# Minibinder variants against an SHSP domain-containing protein

The target is an SHSP domain-containing protein from Chromadorea.

Target sequence: MSKIAITHDSTTWDWPLQSHDGVVQVQSTGDKFEVKLDVQFFSPNEIEVKVNGQELHIHCRHESRTDEHGTIAREIHRTYKLPSDVDVSTVKSHLTARGLLNITAQKQK

Starting binder sequence: GIRVRRYKLGNVNLYLFEDVDTNLYEAILEKDGRFYPLIKFKADPDFLYDIVKIKIGNEIFEVYIDVYQLGENEFLVKVRLRKLPQ

Computed backbone of the complex, before any changes:
């Protein structure tokens, strides 16, 4: 199992994330694979991305806190199957300030 | 168009909103008149499953989402809602 480092644009994750444009998208083109996930409720240190074989695992968890939806704690486990032609060593992840987790990988030639 | 499915567990409802034209889904939990957005996703062949937990007060609810491909652009989304022991 390999942990994937999550790059992000800011060390100050204190603005409310916006919007319904966080719809999850999966794209698989001839030379790359890309997943975009709405993780708006989580800070970078609350998100873990791992690759195990051809499976992409995303784990997000935060402790109880008060936000616009009340005092709650959240946890998400999401698993994707990476297409067999994806080079798993090229998996990268980036978290935008809007709370969109973008995970990319190159396909093998 | 939008299709809505409702899963009831005691005084809690899970609503699954489906855009049938785009295969986009949103799951929202309702408890005591309050709405808690849980997750948005697209059904696609590479999706395996989601497990979503939310703690409200001292209660923990778990939503398991599993996606099966039935055809080229046709998917079956199975959802389970349960309350976990504390």
């Amino acid at each position: 199992m390999s942990k994937i480092a999550i790059t992000h644009d800011s060390t100050t994750w204190d603005w409310p994330l916006q919007s319904h444009d966080g719809v999850v998208q999966v794209q698989s083109t001839g030379d790359k694979f890309e997943v975009k996930l709405d993780v708006q409720f989580f800070s970078p240190n609350e998100i873990e991305v791992k690759v195990n074989g051809q499976e992409l695992h995303i784990h997000c968890r935060h402790e109880s806190r008060t936000d616009e939806h009340g005092t709650i704690a959240r946890e998400i486990h999401r698993t994707y199957k990476l297409p067999s032609d994806v080079d798993v060593s090229t998996v990268k992840s980036h978290l935008t300030a809007r709370g969109l987790l973008n995970i990319t990988a190159q396909k093998q030639k | 168009g939008i299709r809505v499915r409702r899963y009831k567990l005691g005084n809690v409802n899970l609503y699954l909103f489906e855009d049938v034209d785009t295969n986009l889904y949103e799951a929202i939990l309702e408890k005591d008149g309050r709405f808690y957005p849980l997750i948005k996703f697209k059904a696609d062949p590479d999706f395996l499953y989601d497990i979503v937990k939310i703690k409200i007060g001292n209660e923990i609810f778990e939503v398991y989402i599993d996606v099966y491909q039935l055809g080229e652009n046709e998917f079956l989304v199975k959802v389970r809602l349960r309350k976990l022991p504390q």

All structures and binding effects described here are computed, not measured.

Step 1. K53I, in strand 5 of the binder, leaves predicted binding about the same. Like the lysine, the isoleucine lies against target E75 and shares a backbone hydrogen bond with it, although binder I54 loses contact with target I72. The pairing here runs through the main chain, which may explain why a charged side chain can give way to a hydrophobic one. The starting sequence remains the working design.

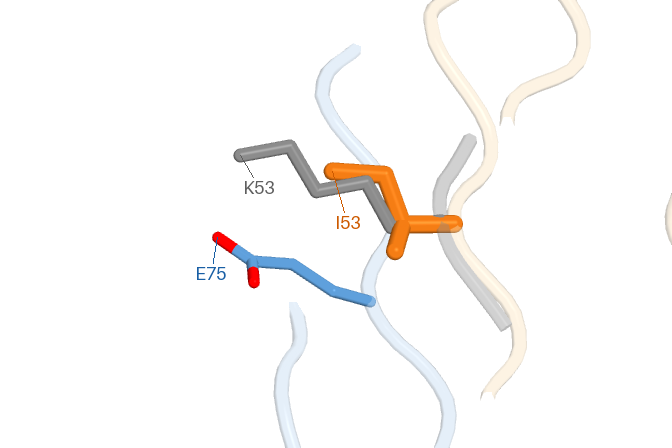
K53I beside target E75, with the old side chain in gray, the new one in orange and target residues in blue. These views use one predicted model apiece and draw its polar contacts as dashes; the text counts only contacts that most of the models share.

Step 2. P37Q, in binder strand 4, is disfavored by the calculation. The proline rests against H69 in a target loop, whereas the glutamine variant cannot be placed on the target with confidence. Proline's ring restricts the backbone and may help shape this strand, but there are no dependable new contacts to check that idea against. The mutation is dropped.

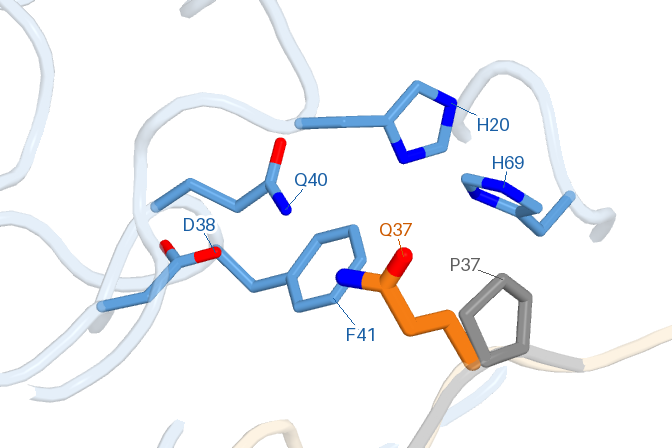
P37Q, with the variant laid onto the earlier design's pose, near target H20, D38, Q40, F41 and H69.

Step 3. With P37Y at the same binder position, predicted binding is weaker. The proline's contact with target H69 again gives way to an uncertain binding arrangement. Since neither a flexible amide nor a large aromatic ring substitutes well, the position may depend on proline's compact shape or rigidity. P37 stays.

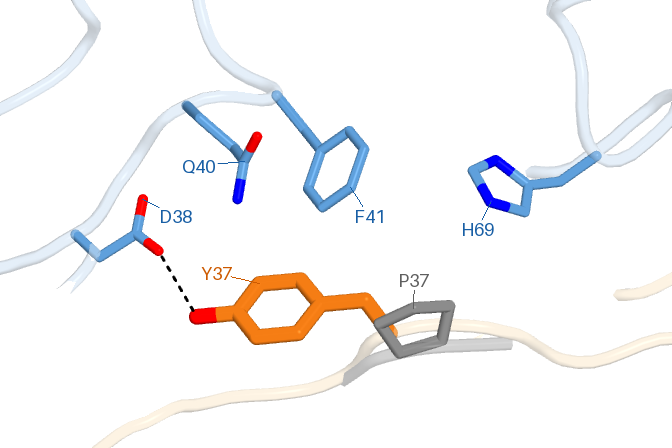
P37Y with target D38, Q40, F41 and H69.

Step 4. D44G, in the binder loop leading into strand 5, is predicted to stabilize the complex. The aspartate lies against target V26, while the glycine has no persistent target contact, and binder D46 also loses its contact with target P83. Lost contacts do not in themselves explain a gain. Plausibly it helps to remove a carboxylate from beside a hydrophobic valine, or glycine lets the loop bend more easily. G44 enters the working design.

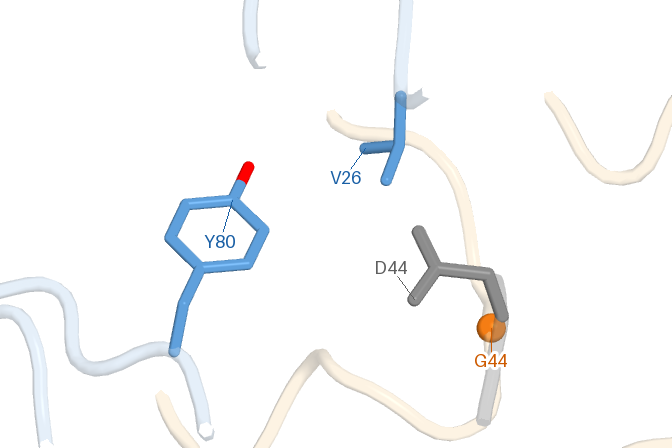
D44G near target V26 and Y80.

Step 5. The calculation disfavors I51Y, in binder strand 5. The tyrosine keeps the backbone hydrogen bond to target H77 and adds packing against that residue, and binder K53 gains a salt bridge to target E75. Meanwhile, binder I39 comes away from target I76. In this background, the loss of that hydrophobic contact may outweigh the additions. The working design is unchanged.

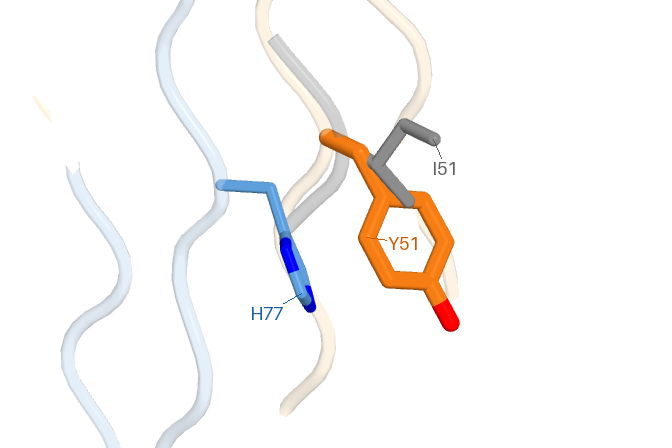
I51Y beside target H77.

Step 6. Y49H and K55F, both in binder strand 5, together give weaker predicted binding. Y49 touches target H77 and T79, with a hydrogen bond to T79 in addition to their backbone pairing. The smaller histidine keeps the pairing and packing with T79 but loses the extra bond and the H77 contact. F55 retains the backbone bond to target A73 and adds packing there, while binder K40 gains a hydrogen bond to the backbone of target S19. The losses at position 49 are a plausible cause, though neither mutation is tested alone. Both are set aside.

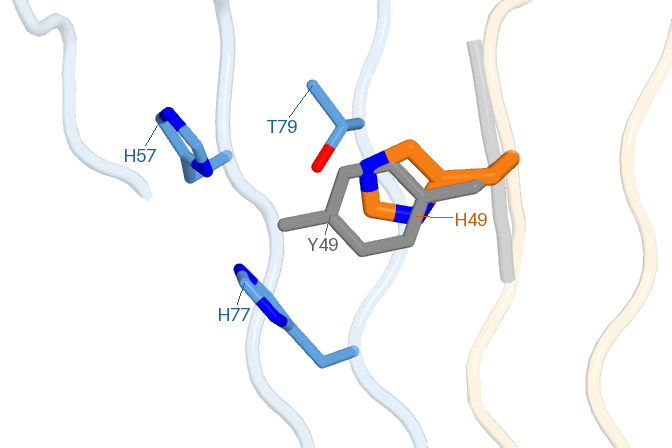
Y49H with target H57, H77 and T79.

Step 7. D46Y, in the binder loop before strand 5, makes predicted binding stronger. The aspartate's contact is a backbone hydrogen bond with target K81. In this model the tyrosine lacks that bond and instead settles against target V26 and Y80. An aromatic ring probably suits this largely nonpolar patch better than a carboxylate, in line with the removal of an aspartate near V26 in step 4. Y46 is carried forward alongside G44.

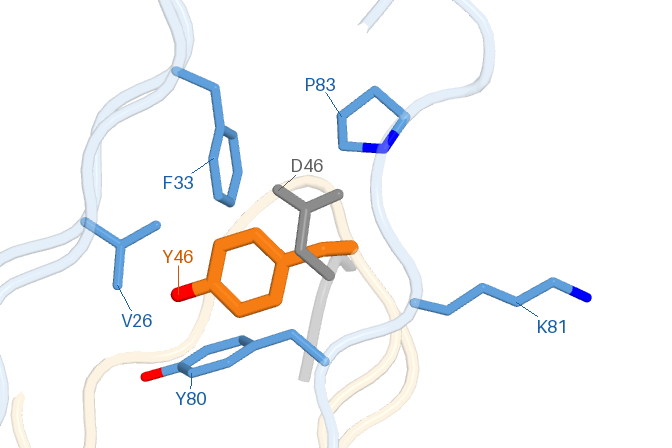
D46Y among target V26, F33, Y80, K81 and P83.

Step 8. P37Q, now made in the binder carrying G44 and Y46, is predicted to destabilize the complex. Here the strand 4 proline sits against target F41, and the glutamine finds no lasting partner. Proline is thus preferred whether its neighbor is target H69 or F41, suggesting that its own shape matters more than a particular pairing. The working design keeps P37.

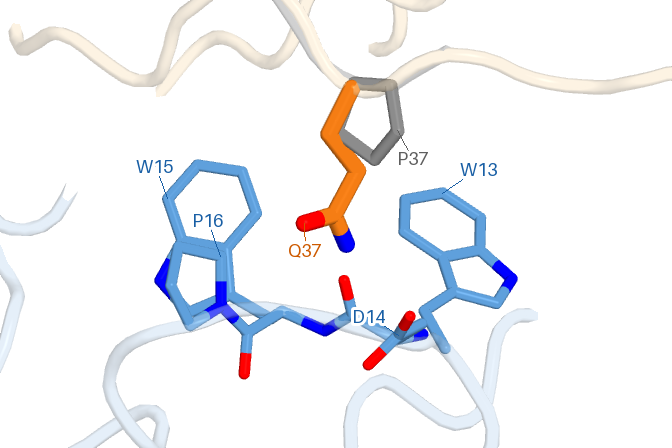
P37Q, with the old binder laid onto the new pose, near target W13, D14, W15 and P16.

Step 9. Predicted binding weakens with V52L, in binder strand 5. Both side chains contact target I76, but binder K40 loses its salt bridge to target D38 and its backbone hydrogen bond to target R78. Valine is compact and β-branched, which suits a strand. The longer leucine may shift the neighboring strand 4 enough to disturb those polar contacts. V52 is retained.

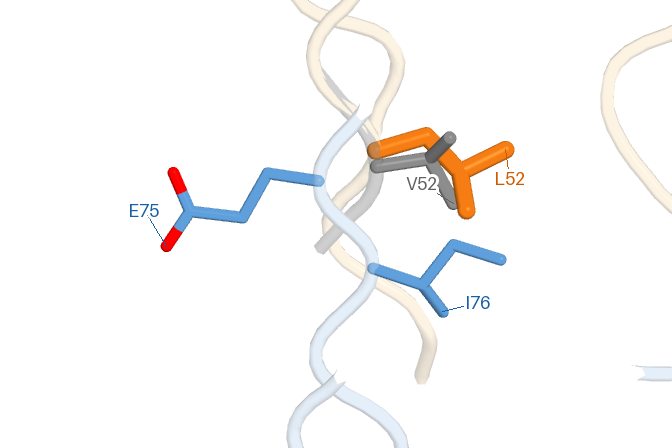
V52L next to target E75 and I76.

Step 10. Y36N, in binder strand 4, is disfavored by the calculation. The tyrosine lies against target H69 and I72, which the asparagine only grazes. A short polar amide probably cannot replace the ring's broad surface, and a new contact between binder L48 and target E55 does not appear to compensate. Y36 stays.

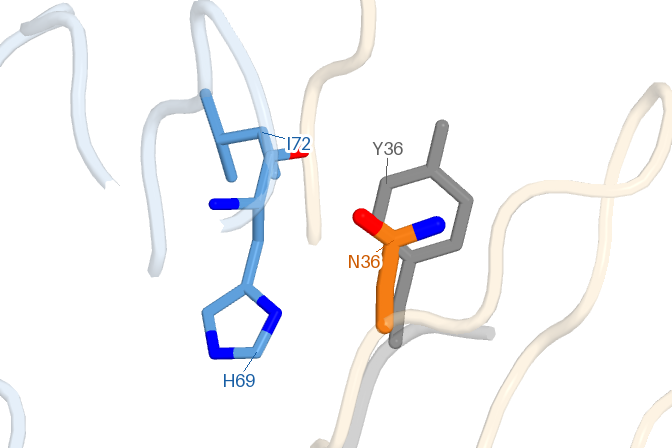
Y36N with target H69 and I72.

Step 11. Combining P45M in the binder loop with K55V in strand 5 makes predicted binding much weaker. P45 only brushes target P83, and the methionine holds no consistent contact. V55 keeps the lysine's backbone bond and packing with target A73, and binder L24 gains contact with target V23. These small changes do not explain so large an effect. Losing proline's restraint on the loop is one possibility, but the mutations are not separated, and neither is kept.

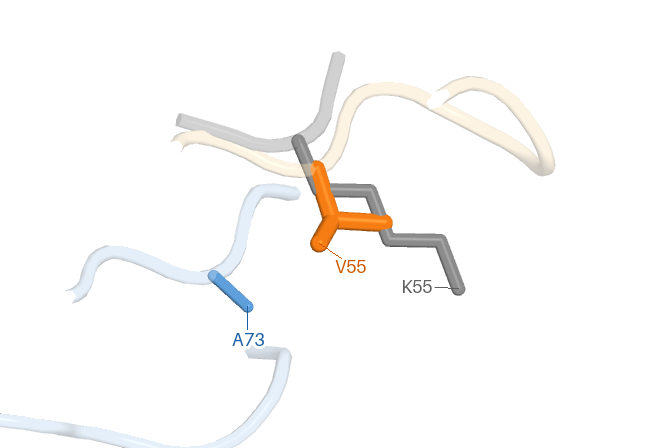
K55V beside target A73.

Step 12. L48A, at the start of binder strand 5, is predicted to destabilize the complex greatly. The leucine reaches target R78 and Y80, while alanine reaches only Y80. Binder I39 also loses its packing against target R78, and binder K40 its backbone hydrogen bond to that arginine. Leucine's hydrophobic bulk seems both to fill space and to support the seating of strand 4. L48 remains in the working design.

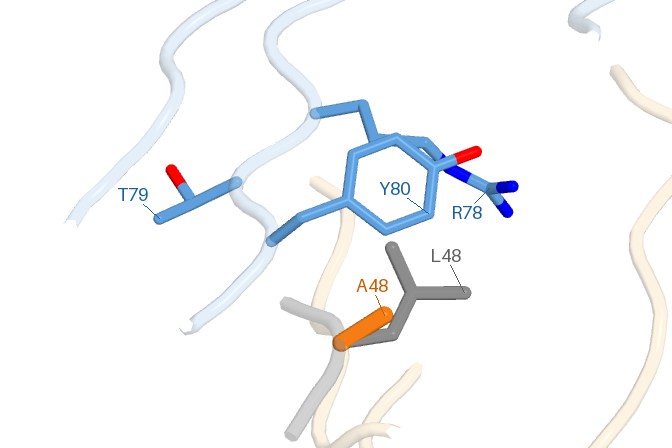
L48A with target R78, T79 and Y80.

Step 13. The calculation strongly disfavors D50P, in binder strand 5. The aspartate lies against target R78 and forms a salt bridge with it, whereas the proline variant has no reliably modelled placement. Proline lacks a backbone NH and fits poorly within a regular β-strand, so it probably distorts the segment that pairs with the target. The mutation is discarded.

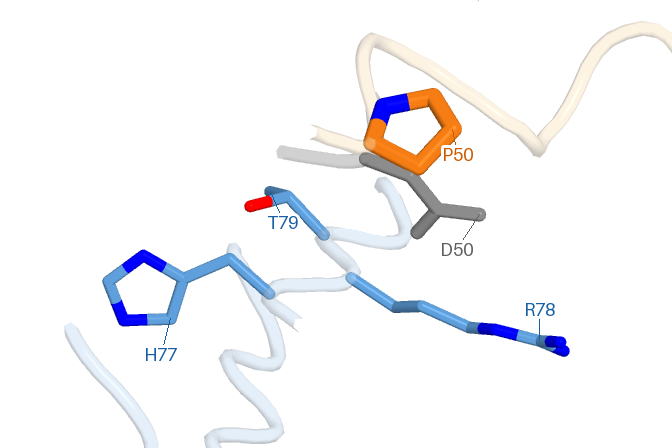
D50P near target H77, R78 and T79.

Step 14. D50N, at the same binder position, leaves predicted binding essentially unchanged. The asparagine still rests against target R78 but, being neutral, forms no salt bridge. That charge pair therefore seems to bring little net benefit, which points to backbone disruption as the likelier problem with proline. The working design is left as it is.

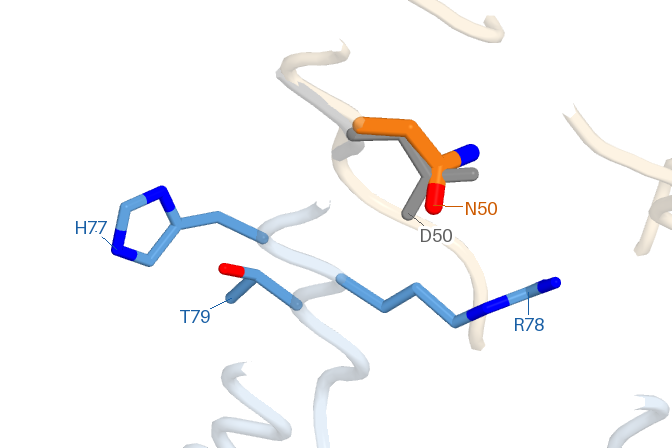
D50N near target H77, R78 and T79.

Step 15. With D50A and I51Y together in binder strand 5, predicted binding is much stronger. A50 gives up the salt bridge to target R78 but stays in contact with it. Y51 keeps the backbone bond to target H77 and adds packing against it, and binder K53 gains packing and a salt bridge with target E75. I51Y alone is disfavored in step 5, where binder I39 loses target I76, a loss that does not recur here. A small neighbor may give the tyrosine room to settle, but Y46 has also arrived since then and D50A is not tested alone, so the credit cannot be divided. Both mutations join the working design.

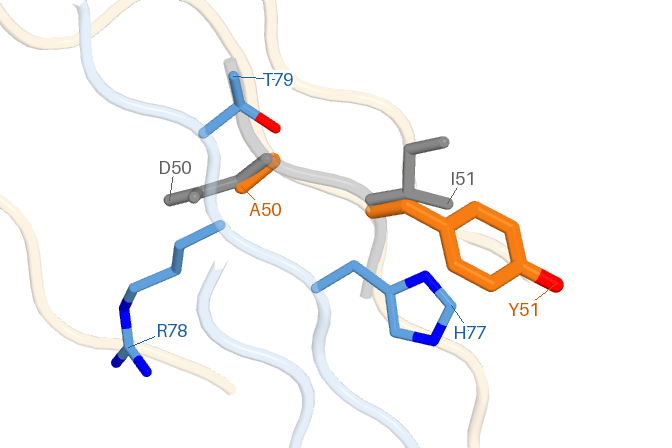
D50A and I51Y with target H77, R78 and T79.

Step 16. K53G, in binder strand 5, makes little difference to predicted binding. Glycine keeps the backbone bond to target E75 and loses the lysine's packing and salt bridge, while binder Y51 picks up contact with E75. The tyrosine may partly compensate, but together with step 1 this suggests that the main chain does most of the work at position 53. The working design retains K53.

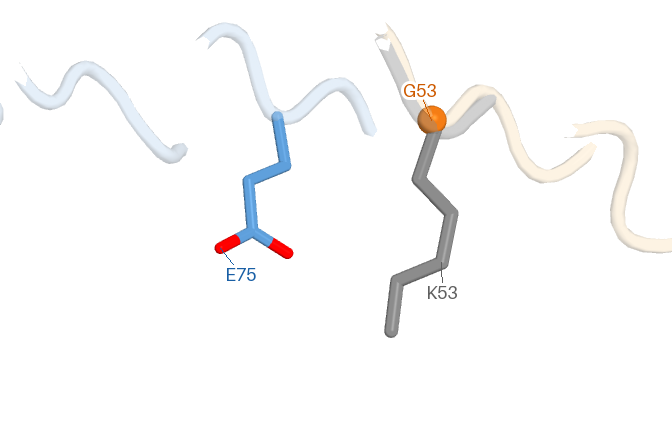
K53G beside target E75.

Step 17. L24I in binder strand 3 and F47Y in the loop before strand 5 are jointly predicted to destabilize the complex. L24 sits against target V24, which the isoleucine hardly reaches. Y47 trades the phenylalanine's contact with target Y80 for packing and a backbone bond with target K81. Binder Y46 loses its own backbone bond to K81, along with contacts to target S28 and P83. Elsewhere, binder R34 gains a hydrogen bond to the backbone of target H69, binder P37 touches that histidine, and binder K40 meets target V24. These gains apparently fail to offset the rearranged loop or the looser fit at position 24. Neither mutation is adopted.

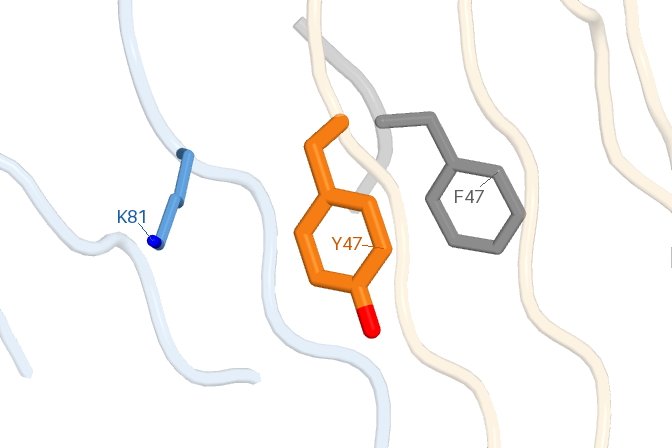
F47Y, with the old binder laid onto the new pose, beside target K81.

Step 18. Pairing F47Y in the binder loop with the strand 5 reversion Y51I gives weaker predicted binding. Y47 again leaves target Y80 for packing and a backbone bond with target K81. I51 keeps its backbone bond to target H77 but lacks the tyrosine's packing. Binder Y46 gains target Y80 while losing S28 and F33, and binder I39 parts from target I76. Both variants containing F47Y disturb Y46, which casts suspicion on the added hydroxyl, though each carries another mutation that could be responsible. F47 and Y51 stay.

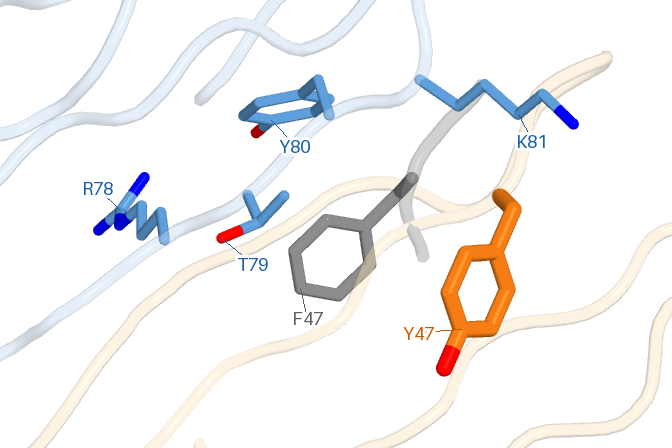
F47Y with target R78, T79, Y80 and K81.

The best design overall is the working design from step 15. It carries D44G, D46Y, D50A and I51Y, and its predicted binding is much stronger than that of the starting sequence, with a confidently modelled interface.

Final binder sequence: GIRVRRYKLGNVNLYLFEDVDTNLYEAILEKDGRFYPLIKFKAGPYFLYAYVKIKIGNEIFEVYIDVYQLGENEFLVKVRLRKLPQ

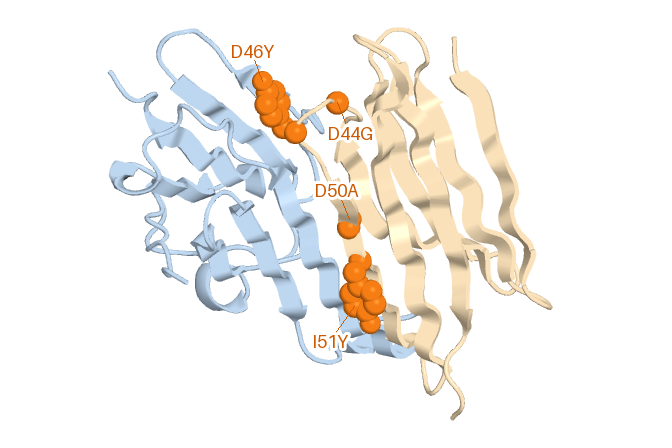
The whole final complex, with the target in pale blue, the binder in pale orange and the side chains that differ from the start as orange spheres.

Against this target, the predictions favor a binder that pairs an extended strand with the target's own. Binder strand 5 makes backbone hydrogen bonds to target A73, E75, H77 and T79, and the flanking binder residues G57 and Y46 extend the pairing to target T71 and K81. Along that strand, the preferred side chains are a bulky leucine at 48 against target Y80, a compact valine at 52 against target I76, and alanine at 50 combined with tyrosine at 51 against target R78 and H77. Tyrosine at 49 also appears useful, though it is changed only as part of a pair. Salt bridges from binder positions 50 and 53 seem dispensable.

In the binder's preceding loop, the calculation prefers glycine at 44 and tyrosine at 46 to aspartates, with the ring covering target V26, S28, F33 and P83. In binder strand 4, it favors an aromatic Y36 against target I72 and proline at 37, and several disfavored variants loosen the hold of binder I39 or K40 on target I76, R78 or D38. The predictions argue against proline at binder position 50, shrinking 36 or 48, and lengthening 52. P45M with K55V, and F47Y in either combination tried, are also disfavored, although their individual effects remain unresolved.